Designing a nanobody against the GTP-binding protein Era

A tyrosine on a helix of Era, a GTP-binding protein from Rhodospirillaceae, offers a binder both a broad aromatic ring to lie against and a hydroxyl for hydrogen bonding. Our starting nanobody meets it with its framework and its second binding loop, CDR2.

The target sequence: MDQARLKSKIIIDAIIRICNDRGLPVTVARLGDPDAGSIYIKVSNIVYDCLIYTQQRQTDETIKWVETPTKDILSETEADAYLERQIKYDQDVWVVEIEDPKHRNPFD

The starting nanobody: EVQLVESGGGLVQAGGSLRLSCAASGFLSSFSWIDWYRQAPGKQRVVVASISGRGITIYSNSVKGRFTISRDNAKNTVYLQMNSLKPEDTAVYYCAADKGGGSSGGIAYWGQGTQVTVSS

Modelled complex:
Amino acid sequence: MDQARLKSKIIIDAIIRICNDRGLPVTVARLGDPDAGSIYIKVSNIVYDCLIYTQQRQTDETIKWVETPTKDILSETEADAYLERQIKYDQDVWVVEIEDPKHRNPFD
Amino acid sequence: EVQLVESGGGLVQAGGSLRLSCAASGFLSSFSWIDWYRQAPGKQRVVVASISGRGITIYSNSVKGRFTISRDNAKNTVYLQMNSLKPEDTAVYYCAADKGGGSSGGIAYWGQGTQVTVSS
């Protein structure tokens, strides 16, 4: 049986609560579909090096947060261009922006 | 001024393969993104595959696993390898180039299109 995914709005609310508890700035930069919209989390440090996280269903049917499109650090310009392209493919996506010097996935 | 010329379209049976080419008159390395779009009869033009200057690729769900976008900067050409073709892939295919800057409103250049027809 595959892992059921929480509604997107619930996941977004959890991200906001986690960031608030850690004292990290968080912004919902783009609203998506509250039930099933894909979520992209852009995490930047103070010099605007970025990583992007999104959910991916694994071969064992679990859902995990993974770096996308690469595990390498992106400039803010590269990160924003990638996210703009994702929006062209799917208008329902959410974009959340977090400032965290450690570039953490908020669910770690 | 940049001109984009698509080629490689044609008639193919379902399950077959085609390779589209998009040749540019300017340097492809000057564009941040190159996209392939398609327009089926009576439908809106939609993006199906994209490649960045660093080689980052994006695919629509309808083509993921079947289509591969690539670029050859030495030949100033972007390719779309289309495998396992379905009648639903029948469309005019266009390449488009963005000058960069990361803006959604950036200048785009369009090719004239190449017809792909997939028969059952």

Residues are numbered sequentially along each chain, without an antibody scheme. That tyrosine is Era's Y89, and its helical neighbors include E78, Y82, R85 and K88. Each candidate makes one or more substitutions in the current lead, the best design so far. All structures and binding effects here come from computation rather than experiment.

What happens with I58->D? The nanobody's I58, in CDR2, rests against Era's Y82, R85, Q86 and Y89 and has a backbone hydrogen bond to Y89. Predicted binding is greatly reduced, and no reliable binding pose emerges. A likely reason is the cost of burying a negative charge beside aromatic rings.

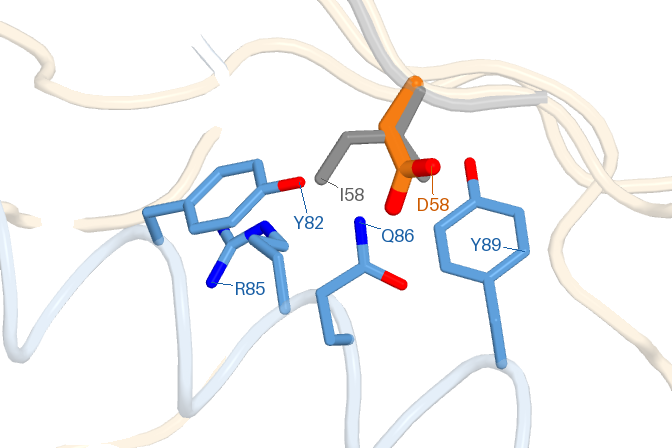
I58->D laid onto the earlier pose, with the old side chain gray, the new one orange, and Era's Y82, R85, Q86 and Y89 blue. Only one of the repeated predictions is pictured each time, with dashes for its possible hydrogen bonds; the text counts only contacts that most of the models share.

How about Y59->L, next door in CDR2? The original tyrosine only grazes Era's Y89. Predicted binding is essentially unchanged, and the starting design stays the current lead. Leucine makes the same glancing contact, which suggests that the ring contributes little here.

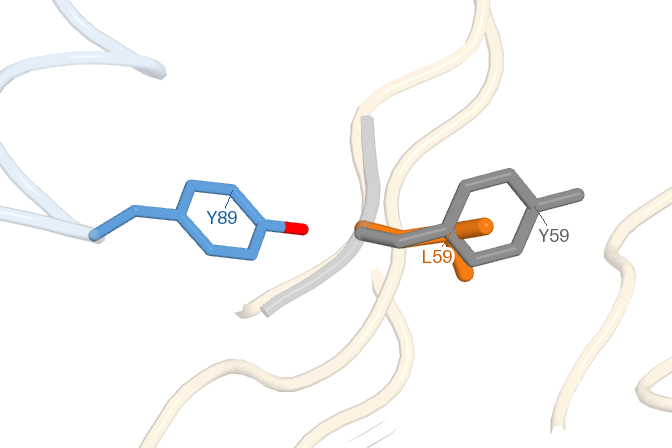
Y59->L beside Era's Y89.

What do S50->M, G102->N and S103->W do together? In CDR2, S50 hydrogen bonds to Era's Y89 through backbone and side chain. In CDR3, G102 brushes Era's E84 and S103 has no lasting contact. This candidate is expected to be a weaker binder, and its placement is uncertain. Methionine may crowd Y89 while giving up serine's hydroxyl, though the CDR3 changes could also be responsible.

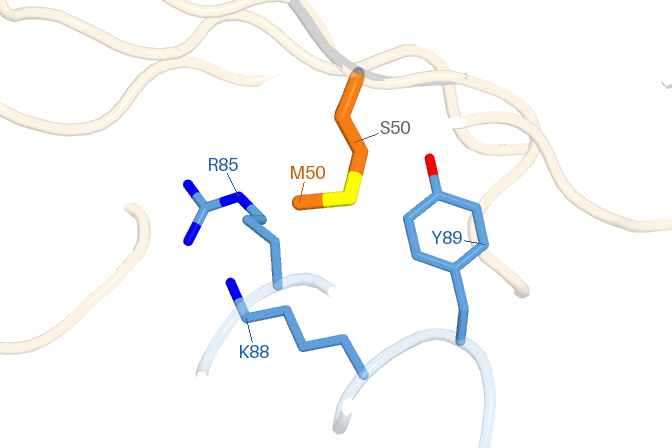
S50->M laid onto the earlier pose, with Era's R85, K88 and Y89.

How does the nanobody respond to R54->K, Y59->N and G102->A? Its R54, in CDR2, forms a salt bridge with Era's E78, while Y59 and G102 lightly touch Y89 and E84 respectively. The result is inferior by the score, with no dependable pose. Lysine keeps arginine's charge but lacks its flat, branched tip, which might matter, although no single substitution can be blamed.

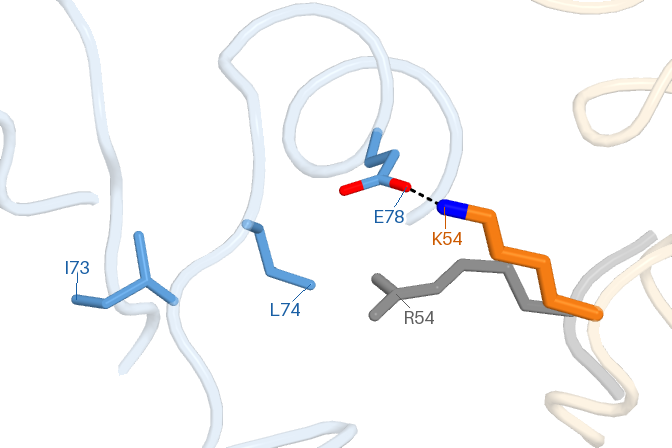
R54->K near Era's I73, L74 and E78.

What does I107->E do? This CDR3 isoleucine has no persistent contact with Era. Predicted binding is improved, and the candidate becomes the current lead. The glutamate has no steady partner either, but the nanobody's framework Y37 gains a hydrogen bond to Era's K88. A negative charge may suit the positive R85 and K88 from a distance, though direct contacts don't establish that.

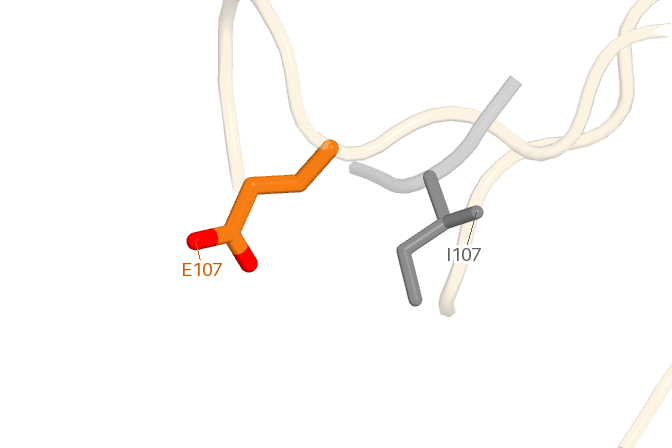
I107->E, with no Era residue close enough to draw.

Does F31->M make a difference? The phenylalanine sits in CDR1 and makes no consistent contact with the target. By the score the two designs are about level, so F31 stays. Methionine doesn't engage Era either, which probably explains why so little changes.

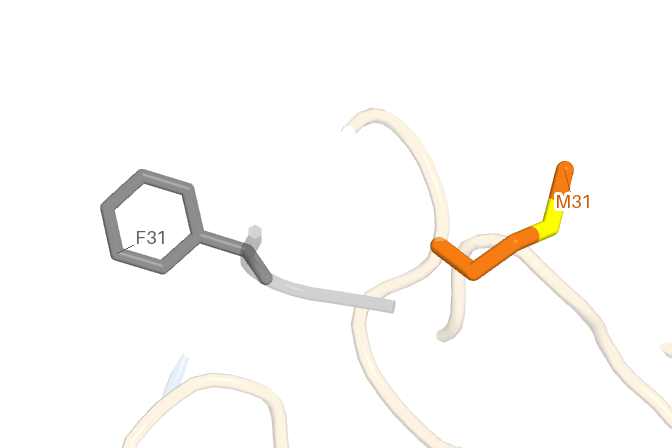
F31->M, with the old binder laid onto the new pose and no Era residue near enough to show.

What about Y59->P, at the CDR2 position that skims Era's Y89? This substitution is expected to reduce affinity sharply, and the nanobody has no convincing placement. Since leucine is tolerated here, losing the ring is an unlikely cause. More plausibly proline, which restricts the backbone and removes its amide hydrogen, distorts the stretch that holds the nanobody's I58 and S60 against Y89.

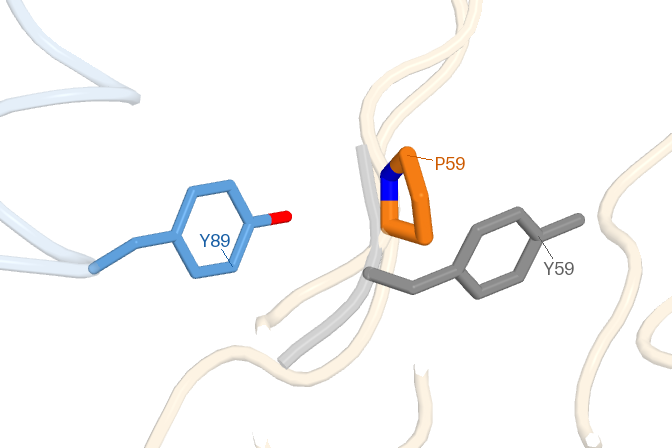
Y59->P next to Era's Y89.

What comes of combining W33->L, I58->W and D98->Q? In CDR1, W33 lies against Era's A81, Y82 and R85, while I58 contacts Y82, R85 and Y89. In CDR3, D98 forms a salt bridge with Era's R85, close to the like-charged E84. The candidate is far inferior by the score and has no trustworthy pose. A lost ring at 33, added bulk at 58 and a lost charge at 98 could each disturb the fit around R85.

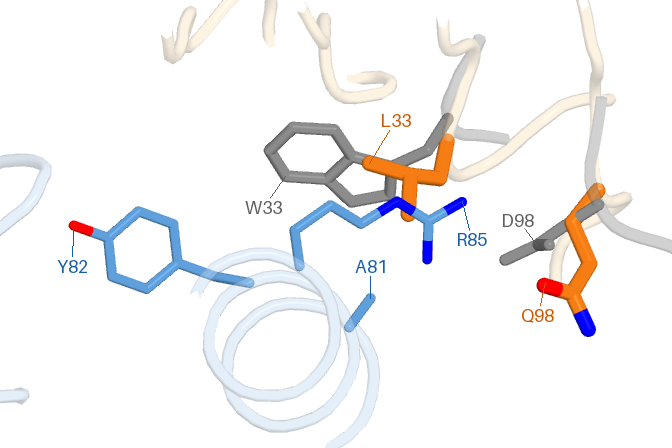
W33->L and D98->Q laid onto the earlier pose, with Era's A81, Y82 and R85.

And W33->Y on its own? Again the tryptophan being replaced covers Era's A81, Y82 and R85. The substitution is expected to enhance affinity, and it joins E107 in the current lead. Tyrosine touches the same residues, and the nanobody's E107 gains a salt bridge with R85. Perhaps the smaller ring preserves the packing while letting that arginine meet the glutamate.

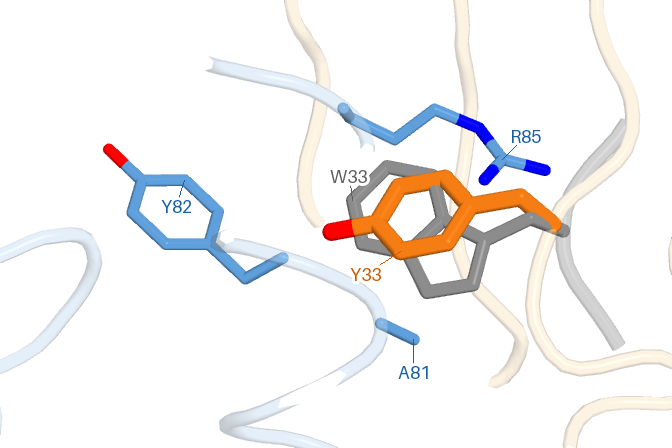
W33->Y against Era's A81, Y82 and R85.

Where does Y33->L take the design? It replaces the ring now resting on Era's A81, Y82 and R85. Predicted binding is much reduced, and the complex has no well-defined arrangement. With tryptophan and tyrosine both accommodated, this spot seems to want a flat aromatic face, which can stack with arginine as branched leucine cannot.

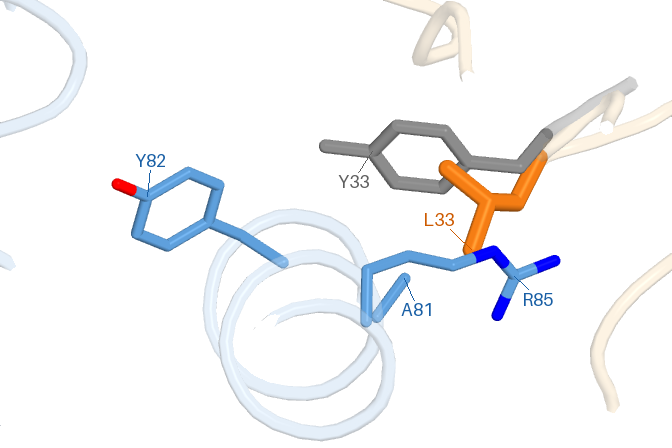
Y33->L laid onto the earlier pose, beside Era's A81, Y82 and R85.

How does I58->N fare? In the current lead, the isoleucine sits against Era's Y82, R85 and Y89. Predicted binding is about unchanged, so the substitution is not kept. Asparagine still touches Y89 and hydrogen bonds to Era's Q86. Elsewhere, the nanobody's R54 gains a salt bridge with D72, but its D35 stops packing against R85 and its E107 loses salt bridges with R85 and K88. These shifts may cancel out. The contrast with similarly sized aspartate, albeit in an earlier design, points to charge as the problem there.

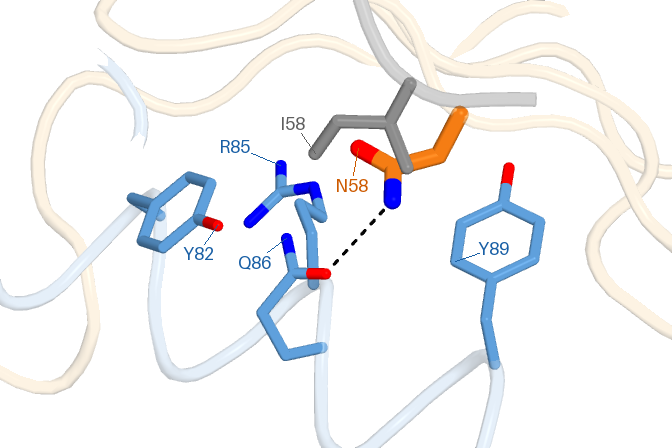
I58->N among Era's Y82, R85, Q86 and Y89.

What is the effect of A108->D? This CDR3 alanine has no regular partner on Era. The candidate is expected to bind more weakly. Aspartate finds no partner either, while the nanobody's F31 gains contact with Era's E78 and its Y37 loses the hydrogen bond to K88. A small shift in seating is possible, but the contacts give no clear explanation.

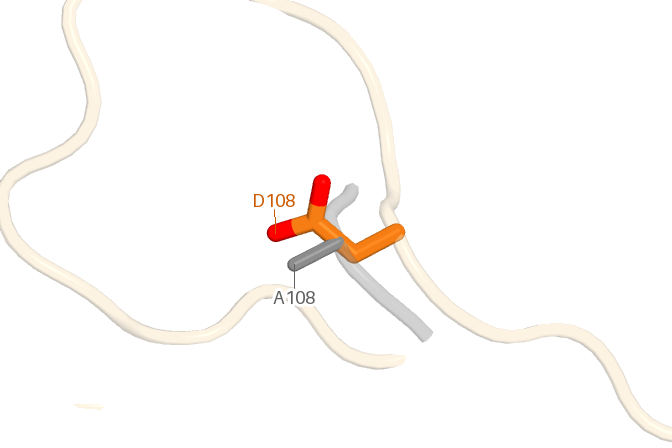
A108->D, with no Era residue within drawing range.

What if Y33->W, G102->R and E107->Y come together? The nanobody's Y33 covers Era's A81, Y82 and R85, G102 has no stable contact, and E107 pairs with R85 and K88. Predicted binding is reduced. Tryptophan keeps the contacts at 33, and R102 forms salt bridges with Era's D80 and E97, though near the positive K42. Y107 engages nothing consistently. Giving up both earlier gains plausibly outweighs the new bridges, but the arginine's own effect is unknown.

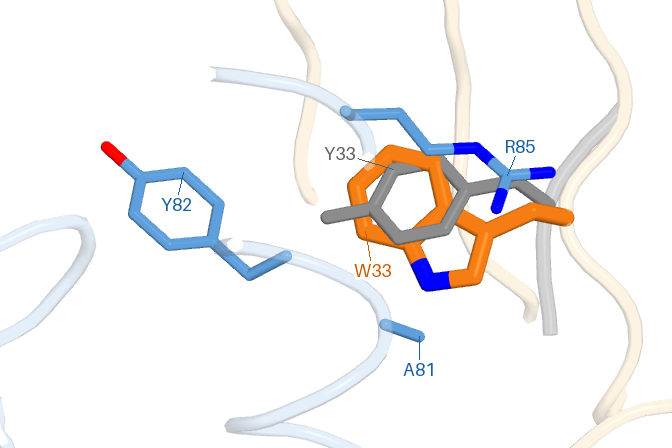
Y33->W with Era's A81, Y82 and R85.

How do R54->L, Y59->M and E107->D work out? R54 pairs with Era's E78 and hydrogen bonds to the backbone of I73, Y59 grazes Y89, and E107 bridges to R85 and K88. This is expected to be a much weaker binder. D107 keeps those bridges and M59 still grazes Y89, but L54 hardly reaches E78. The nanobody's F31 now touches E78, and its D35 pairs with K88. Losing arginine's polar contacts is the likeliest cause, although that substitution is not tested alone.

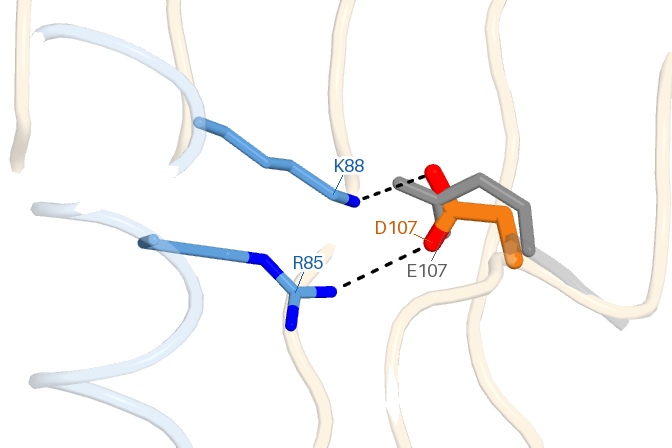
E107->D near Era's R85 and K88.

What follows from S50->L alone? The serine nestles against Era's Y89 and hydrogen bonds to it. The candidate is markedly inferior by the score, and no credible pose remains. Leucine, like methionine earlier, is larger and has no hydroxyl, so this position probably needs to be small and polar.

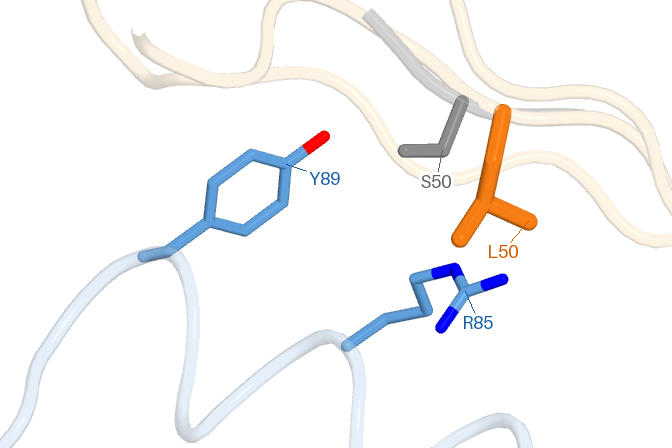
S50->L laid onto the earlier pose, with Era's R85 and Y89.

What do I56->F, I58->N and A108->D add up to? In CDR2, I56 touches Era's loop residue P69 and I58 meets Y82, R85 and Y89, while A108 has no steady partner. Predicted binding is improved, and all three substitutions enter the current lead. F56 spreads across Era's P69, T70 and L74, N58 hydrogen bonds to Q86 and touches Y89, and D108 stays unengaged. Since I58->N alone is neutral and A108->D alone is unfavorable, the phenyl ring's wider reach is a plausible source of the gain, but the substitutions may also depend on one another.

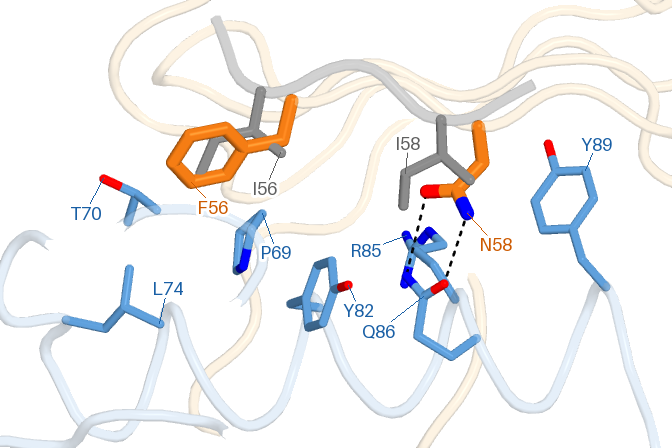
I58->N and I56->F with Era's P69, T70, L74, Y82, R85, Q86 and Y89.

That candidate is the best design overall, far superior to the start by the score and with a confidently predicted interface. It carries W33->Y, I56->F, I58->N, I107->E and A108->D.

Its sequence: EVQLVESGGGLVQAGGSLRLSCAASGFLSSFSYIDWYRQAPGKQRVVVASISGRGFTNYSNSVKGRFTISRDNAKNTVYLQMNSLKPEDTAVYYCAADKGGGSSGGEDYWGQGTQVTVSS

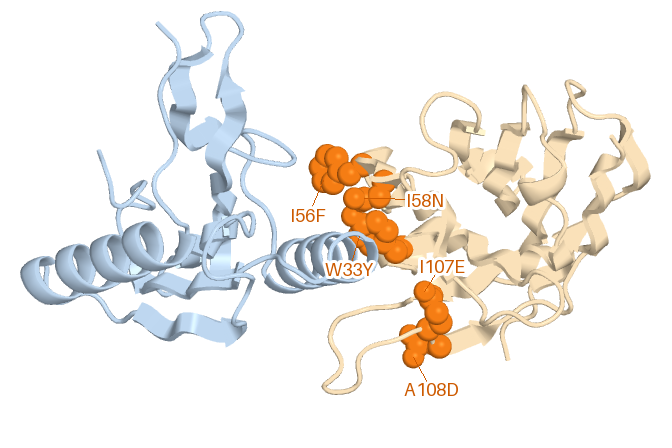
The final complex, with Era pale blue, the nanobody pale orange and the side chains that differ from the start as orange spheres.

So what does Era want from a binder? The predictions favor a close fit around its Y89, supplied by the nanobody's V47, A49, S50, N58 and S60. Position 50 does best as a small hydrogen-bonding serine, and 58 accepts an uncharged side chain of moderate size, either isoleucine or asparagine. Over Era's A81, Y82 and R85, they favor an aromatic ring at 33, with tyrosine ahead of tryptophan.

Around that core, they favor complementary charges. The nanobody's acidic D35, D98 and E107 surround Era's R85, with E107 and Y37 also reaching K88, while its R54 pairs with Era's E78. Phenylalanine at 56 appears to suit the target loop from P69 to L74, although the evidence at both 54 and 56 comes from combined substitutions.

The predictions argue against leucine at 33, bulky nonpolar residues at 50, aspartate at 58 and proline at 59. Aspartate at 108 also deserves caution: it appears in the best design, yet reduces predicted binding on its own.